# Mutants of a nanobody designed against a Thalassovita AsnC-family regulator

The starting design was a 113-residue nanobody (VHH) modelled against two helices and nearby loops of an AsnC-family transcriptional regulator from Thalassovita, possibly a single domain of it. All structures and binding effects here were predicted by a model and are not experimental findings.

Target sequence: MTTCVFVQIRCKPGTTYRVAEEIVLREIHSELYSTSGDFDLLMKLYIPTDQDVGKYINDQLLDIAGIERSLTTLTFKAF

Starting design: QVQLVESGGGLVQPGRSLRLSCAASGYTISGYAVAWYRQAPGKQRELVASISSRDRTLYADSVKGRFTISRDNGKNTVYLQMNSLKPEDTAVYYCNVHAKNYWGQGTQVTVSS

The two are predicted to dock like this:
């Protein structure tokens, strides 16, 4: 059983593709896109329901060099 | 129940080698990226090496050229070959399945003269 969340990731200048490559290698994402605007990457992922979402995201991203900040959006219902 | 069990740690002299194993049970690891982390006393846990489901690898700069991560999906096991060990490699080594965020109990590696 999993829950769907979206994470927007702001990267240090020049590091976006390196950060994306790291995420892809870890295979934690279901979708990953580069984006315009205040963030550089948008990640869709599914988190096991028996885990804390905040801890899961922090554990996955904490040791990826190049990330300045992230914003997690929980989802409730898919239409 | 999913379990990750690390083994192969020990006390060794600088310049020697160790091979760590991470055996998984309760699921098949062939579709998942697996990593080795280490944590020395008083320090934060750090990534040492990672291997994707397609055998793509990544290493921390401090271990490049000395450590090799590999997997044997037939044995449901991931390995870390650690050559040219230094005192700075002393830590508890943990394996982790990234997408599951599941951790083993760790195996101690001590490198001292």
């Amino acid at each position: 059983m999993t829950t769907c969340v979206f994470v927007q990731i702001r990267c240090k200048p020049g590091t976006t593709y390196r950060v994306a490559e790291e995420i892809v290698l870890r295979e934690i994402h279901s979708e990953l896109y580069s984006t315009s605007g205040d963030f550089d990457l948008l990640m869709k992922l599914y988190i096991p329901t028996d885990q804390d979402v905040g801890k899961y995201i922090n554990d996955q991203l904490l040791d990826i060099a190049g990330i300045e900040r992230s914003l997690t959006t929980l989802t409730f219902k898919a239409f | 129940q999913v379990q990750l069990v690390e083994s192969g740690g020990g006390l060794v002299q600088p310049g020697r080698s160790l091979r760590l194993s991470c055996a998984a049970s309760g699921y098949t690891i062939s579709g998942y990226a697996v990593a080795w982390y280490r944590q020395a006393p008083g320090k934060q846990r750090e990534l040492v090496a990672s291997i994707s489901s397609r055998d793509r690898t990544l290493y921390a700069d401090s271990v490049k050229g000395r450590f090799t991560i590999s997997r044997d999906n037939g044995k449901n096991t991931v390995y870390l070959q650690m050559n040219s060990l230094k005192p700075e490699d002393t830590a508890v080594y943990y394996c982790n399945v990234h997408a599951k965020n599941y951790w083993g109990q760790g195996t101690q590696v001590t490198v001292s003269s």

Numbering is sequential along each chain, not by an antibody scheme, and residues are the binder's unless assigned to the target.

In CDR1, A33 lay against target R26 and E27. In CDR2, S53 hydrogen-bonded to target E27, S52 and L58 met target L25, and R56 formed a salt bridge with target E21. CDR3 residues 98–101 reached target R26, Q51, Y56, D59 and Q60, while framework Y37 bonded to target D63. Each mutant was made from, and compared with, the best design so far, called the template.

## 1. Y32K+A33N+N101Y

Y32 grazed target E27, A33 made a backbone hydrogen bond with it, and N101 engaged target Y56 and D59. The mutant's predicted affinity decreased sharply, and it had no reliable binding pose. Larger side chains at 33 or 101 may have crowded the interface.

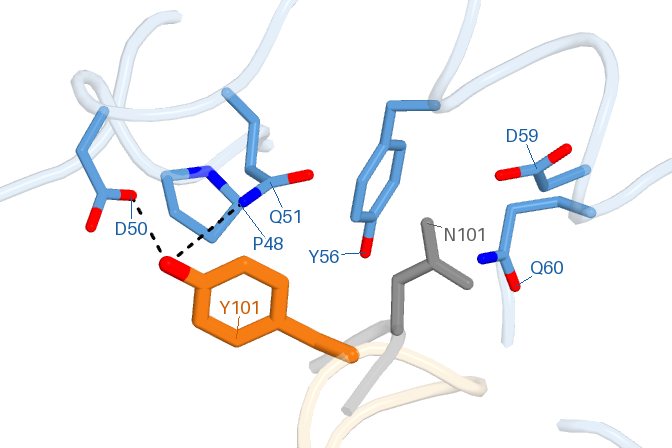
N101Y (old side chain gray, new orange) is shown with target residues in blue, including Y56, D59 and Q60. The close-ups each come from a single predicted structure, whose polar contacts are dashed; the text follows the consensus of the predictions, so the two can differ.

## 2. G31Y+L58D+H98G

G31 brushed target E27, L58 rested on target E22 and L25, and H98 lay against target R26. Computed binding showed a large loss relative to the template, with no dependable pose. Glycine may have removed useful packing, and aspartate may have been repelled by target E22.

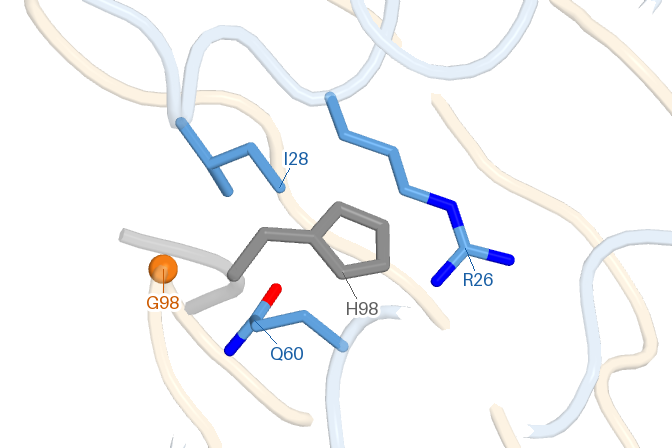
H98G is overlaid on the template's pose beside target R26, I28 and Q60.

## 3. G31N+D55G+H98R

G31 lightly touched target E27, and D55 in CDR2 had no steady partner. H98 met target R26 and made a backbone hydrogen bond with target Q60. This mutant was predicted to bind far more tightly and became the template.

N31 and G55 added no contacts, and R98 kept both of histidine's, despite the like charge of target R26. Elsewhere, R56 gained packing against target L25 and N101 a hydrogen bond to target Q60. The loops may have settled more favorably, but no single mutation could be credited.

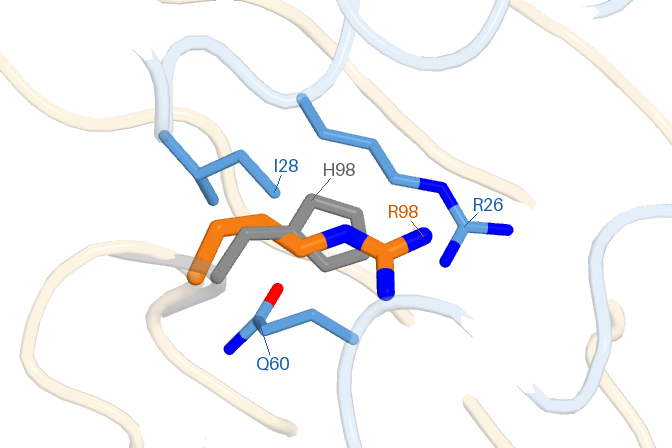
H98R is shown with target R26, I28 and Q60.

## 4. L58S

L58 now only skimmed target E22 and L25. Predicted affinity fell steeply, and the mutant could not be placed with confidence. Even in light contact, leucine probably covered the helix in a way that small, polar serine could not.

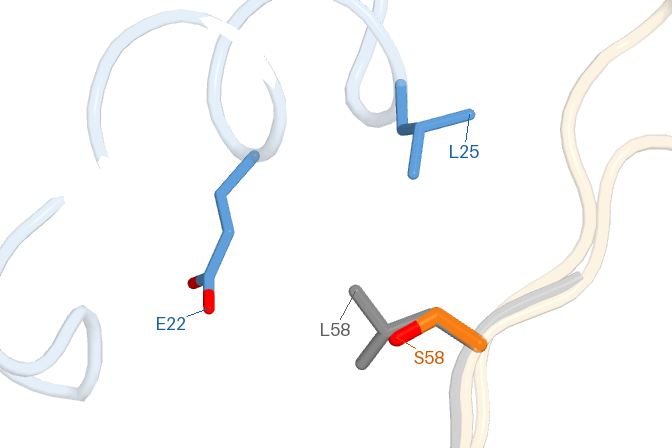
L58S is overlaid on the template's pose beside target E22 and L25.

## 5. S53T+L58D+N101I

S53 made two hydrogen bonds with target E27, L58 skimmed target E22 and L25, and N101 bonded to target Q51, D59 and Q60. Modelled binding showed a heavy loss, without a reliable pose. Isoleucine cannot reproduce an amide's hydrogen bonds, although either CDR2 mutation could also have been responsible.

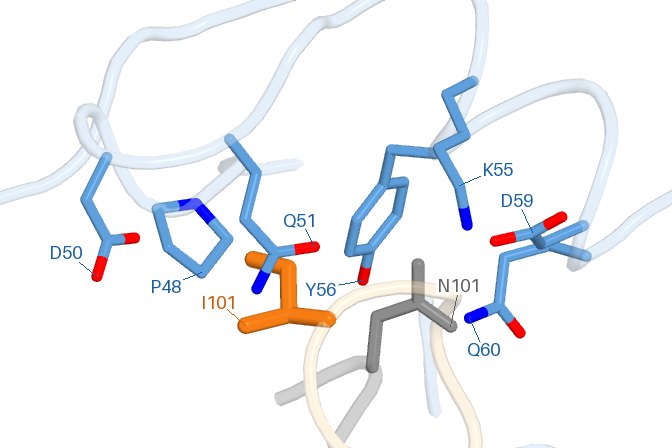
N101I is overlaid on the template's pose near target Q51, Y56, D59 and Q60.

## 6. S53H

S53 held target E27 through backbone and side-chain hydrogen bonds. The prediction was for much looser binding, and new contacts could not be assigned. An imidazole ring was probably unable to reproduce the hydroxyl's close approach to the carboxylate.

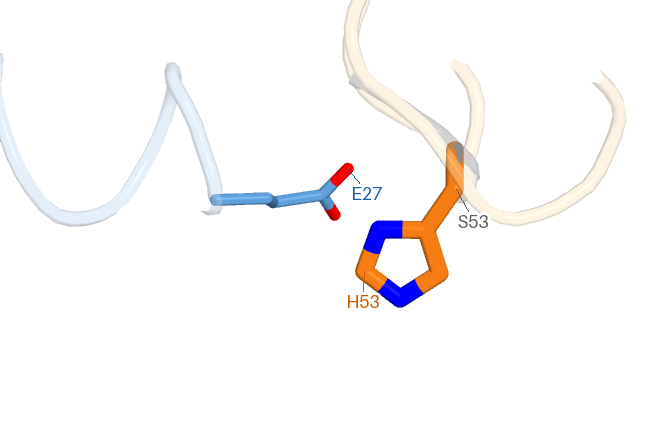
S53H is overlaid on the template's pose beside target E27.

## 7. S53G

This mutation removed the serine side chain facing target E27. Predicted affinity decreased greatly, and no pose was dependable. Since glycine adds no bulk, the likely cause was the missing hydroxyl or a more flexible loop.

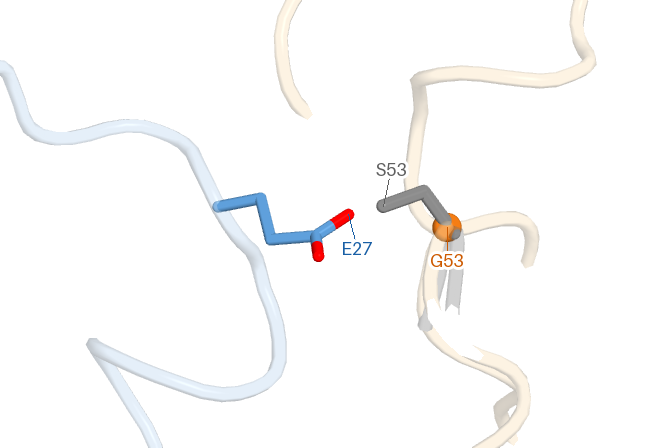
S53G is overlaid on the template's pose beside target E27.

## 8. R56Y+L58I+R98P

R56 leaned on target L25, L58 brushed the same helix, and R98 engaged target R26 and Q60. Computed binding fell far below the template's, leaving the pose uncertain. Proline may have distorted the CDR3 backbone, though its effect was not isolated.

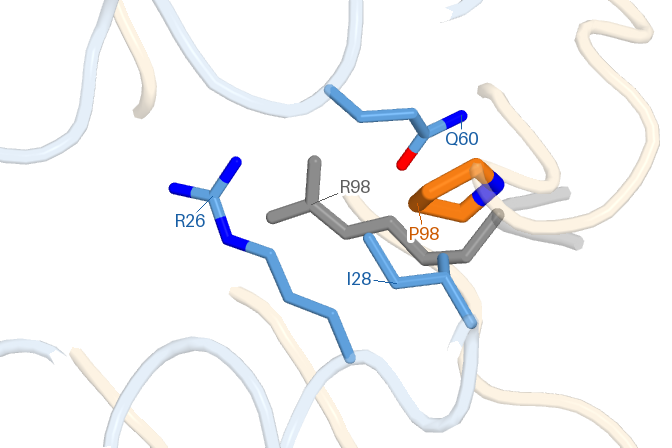
R98P is overlaid on the template's pose beside target R26, I28 and Q60.

## 9. S52R+S53G+R98K

S52 grazed target L25 and E27, S53 bonded to target E27, and R98 lay along target R26. The mutant was predicted to bind far more loosely and lacked a reliable pose. S53G had been damaging alone, so little could be inferred about the other two mutations.

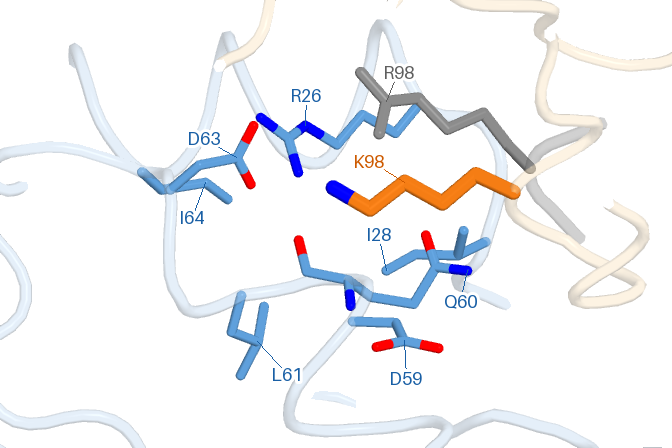
R98K is overlaid on the template's pose near target R26, Q60 and D63.

## 10. S52Y

S52 made only glancing contact with target L25 and E27. Predicted affinity dropped sharply, and the mutant's placement was uncertain. There may have been too little room for an aromatic ring beside this target segment.

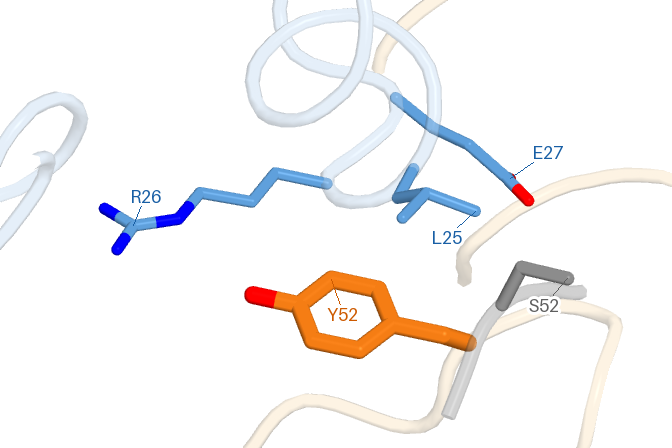
S52Y is shown with target L25, R26 and E27.

## 11. A99M

A99 made a backbone hydrogen bond with target Y56. Modelled binding showed a large loss, with no trustworthy contacts. Methionine offers the same backbone groups, so its longer side chain may have pushed CDR3 out of position.

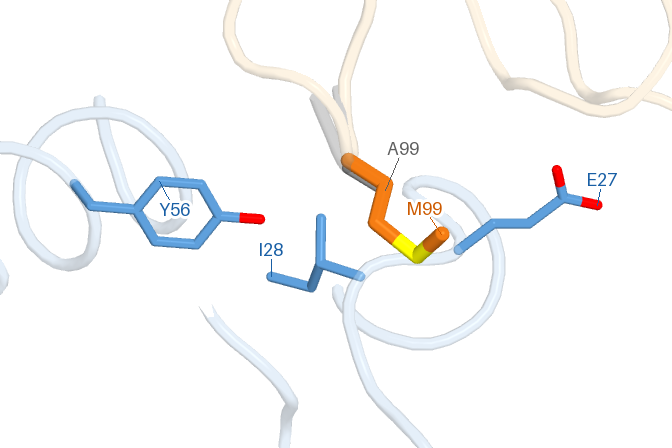
A99M is shown with target E27, I28 and Y56.

## 12. Y32R+A33V+R56M

Y32 brushed target E27, A33 sat against target R26 and E27, and R56 covered target L25. Much weaker binding was predicted, without a settled pose. Branched valine may have crowded the target loop, and methionine removed a positive charge near an acidic helix; neither effect was isolated.

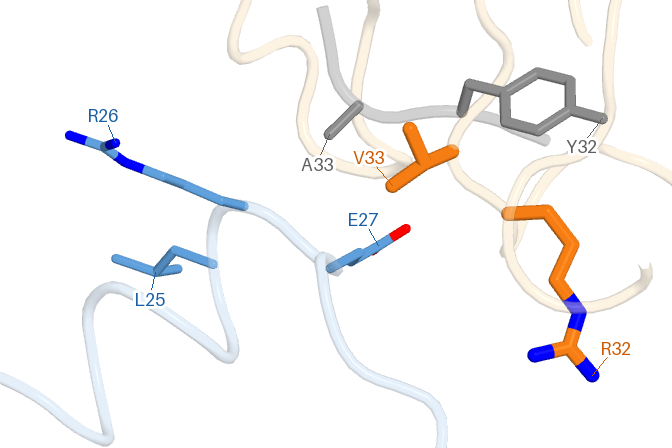
A33V and Y32R are shown with target L25, R26 and E27.

## 13. S53Y

Tyrosine replaced the serine bonded to target E27. Predicted affinity decreased steeply, and no reliable pose emerged. Tyrosine retained a hydroxyl but probably held it too far from the backbone.

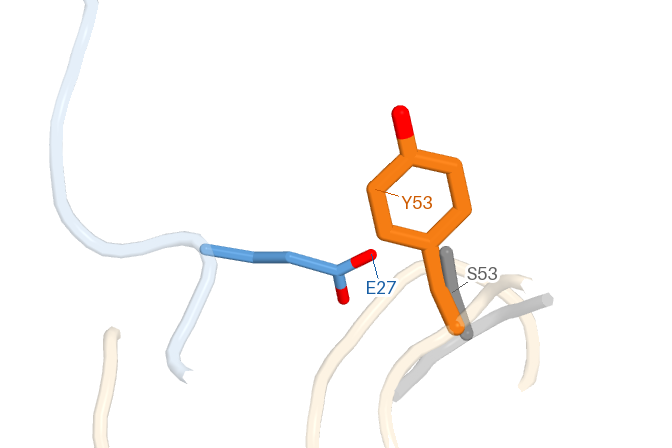
S53Y is overlaid on the template's pose beside target E27.

## 14. N101K

N101 bonded to target Q51, D59 and Q60 and rested on target Y56. Computed binding showed a large loss, and the pose was unresolved. Although lysine could in principle pair with target D59, it probably could not replace a compact amide that both donates and accepts hydrogen bonds.

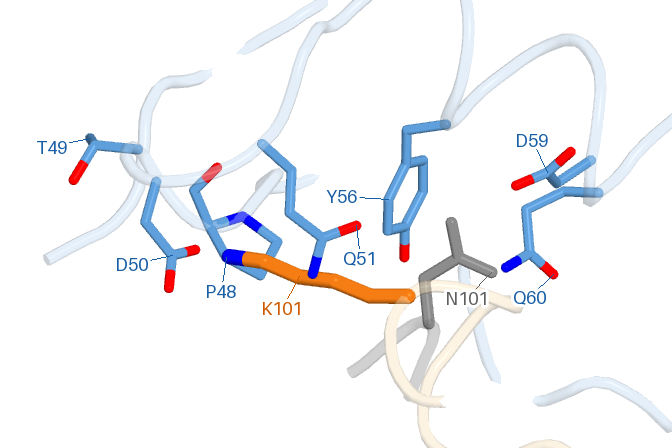
N101K is overlaid on the template's pose near target Q51, Y56, D59 and Q60.

## 15. G55D

G55 had no steady target contact, and this mutation restored the original aspartate. The mutant was predicted to bind more tightly and became the template.

D55 also lacked a steady partner, but R98 gained packing and a side-chain hydrogen bond with target Q60. Local contacts did not explain the gain; aspartate may have steadied CDR2. The result suggested that mutant 3 owed its advantage to G31N, H98R or both.

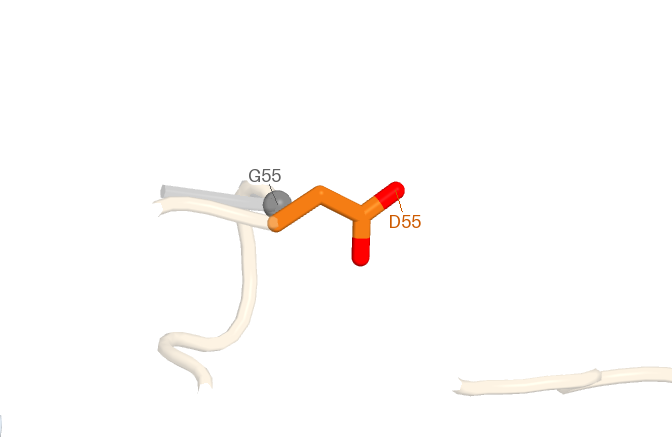
G55D is shown with no target residue close enough to be drawn.

## 16. S53K

S53 retained both hydrogen bonds to target E27 in the new template. Predicted affinity fell greatly, with no dependable pose. A complementary charge apparently could not make up for losing serine's short hydrogen-bonding geometry.

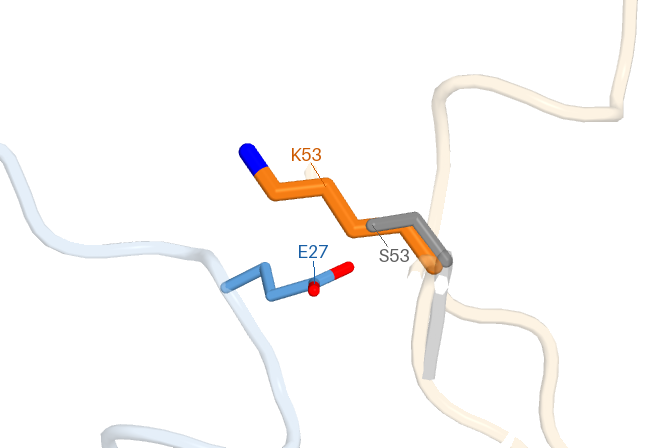
S53K is overlaid on the template's pose beside target E27.

## 17. S53D+R56K+A99V

S53 bonded to target E27, R56 formed a salt bridge with target E21, and A99 made a backbone bond with target Y56. Modelled binding suffered a large loss, and contacts could not be assigned. Repulsion between D53 and target E27 was one plausible cause.

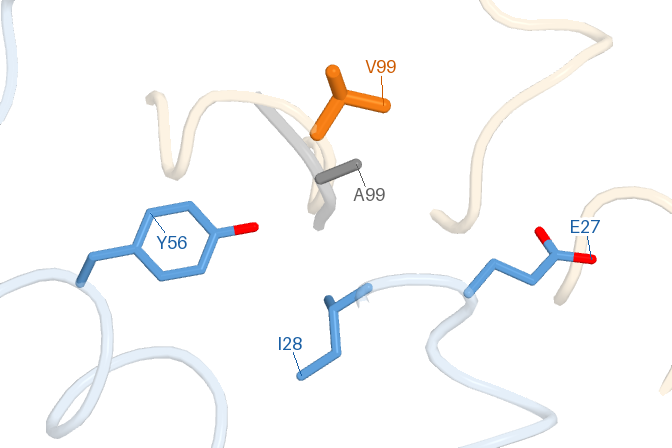
A99V is overlaid on the template's pose beside target E27, I28 and Y56.

## 18. Y32F+S53G+L58P

Y32 grazed target E27, S53 bonded to it, and L58 rested on target E22. Far looser binding was predicted, with an uncertain pose. S53G may have sufficed, and proline could also have disturbed the backbone at 58.

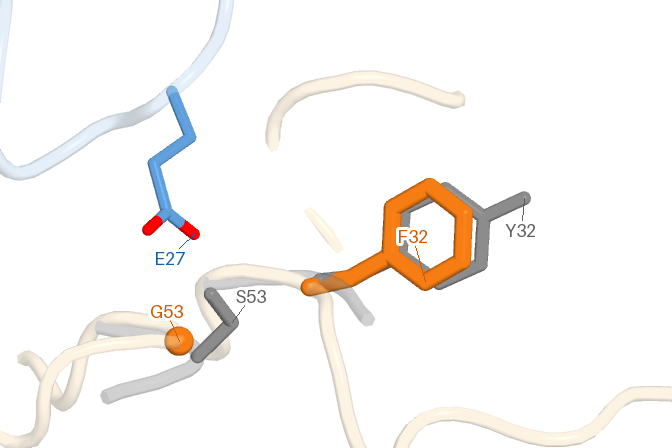
S53G and Y32F are overlaid on the template's pose beside target E27.

## 19. Y32D+S53Y+L58E

Y32 and S53 faced target E27, and L58 met target E22. Predicted affinity decreased sharply, and no pose was reliable. S53Y had been harmful alone, and the two new carboxylates may have added repulsion from these target glutamates.

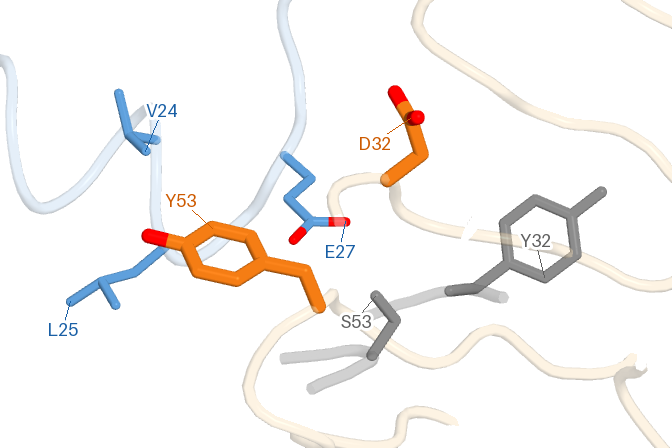
S53Y and Y32D are shown with target V24, L25 and E27.

## The final design and what the target favors

The best design was mutant 15, which differed from the start by G31N+H98R. It was predicted to bind far better than the start, with a confidently modelled interface.

Final design: QVQLVESGGGLVQPGRSLRLSCAASGYTISNYAVAWYRQAPGKQRELVASISSRDRTLYADSVKGRFTISRDNGKNTVYLQMNSLKPEDTAVYYCNVRAKNYWGQGTQVTVSS

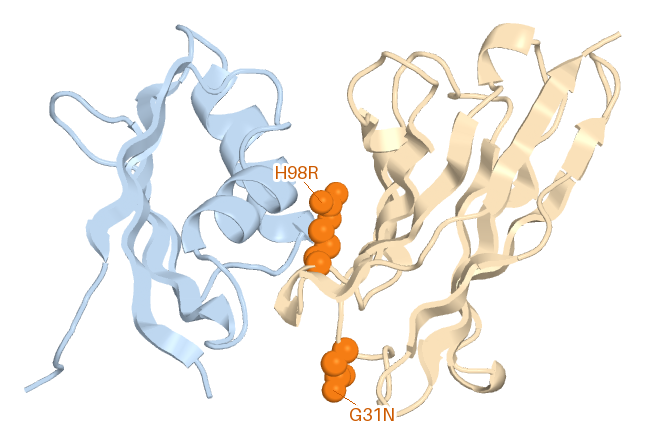
The final complex is shown with the target pale blue, the binder pale orange and the side chains of G31N+H98R as orange spheres.

The predictions favored small residues around target L25–E27: alanine at 33, serine at 52 and, best supported, serine at 53 to bond with target E27. Along the adjoining helix, they favored hydrophobic leucine at 58. Arginine at 56 paired with target E21, although neither it nor A33 was changed alone.

In CDR3, the favored arrangement had arginine at 98 against target R26 and Q60, alanine at 99, and asparagine at 101 bonding to target Q51, D59 and Q60. N96 also bonded to target Q60, while framework R45 and W103 engaged target D59 and Y37 bonded to target D63. Aspartate was preferred to glycine at 55 despite making no steady contact.

The predictions argued against replacing S53, adding bulk at 52 or 99, making 58 small and polar, or trading a short hydrogen-bonding side chain for lysine merely because an acidic target residue lay nearby.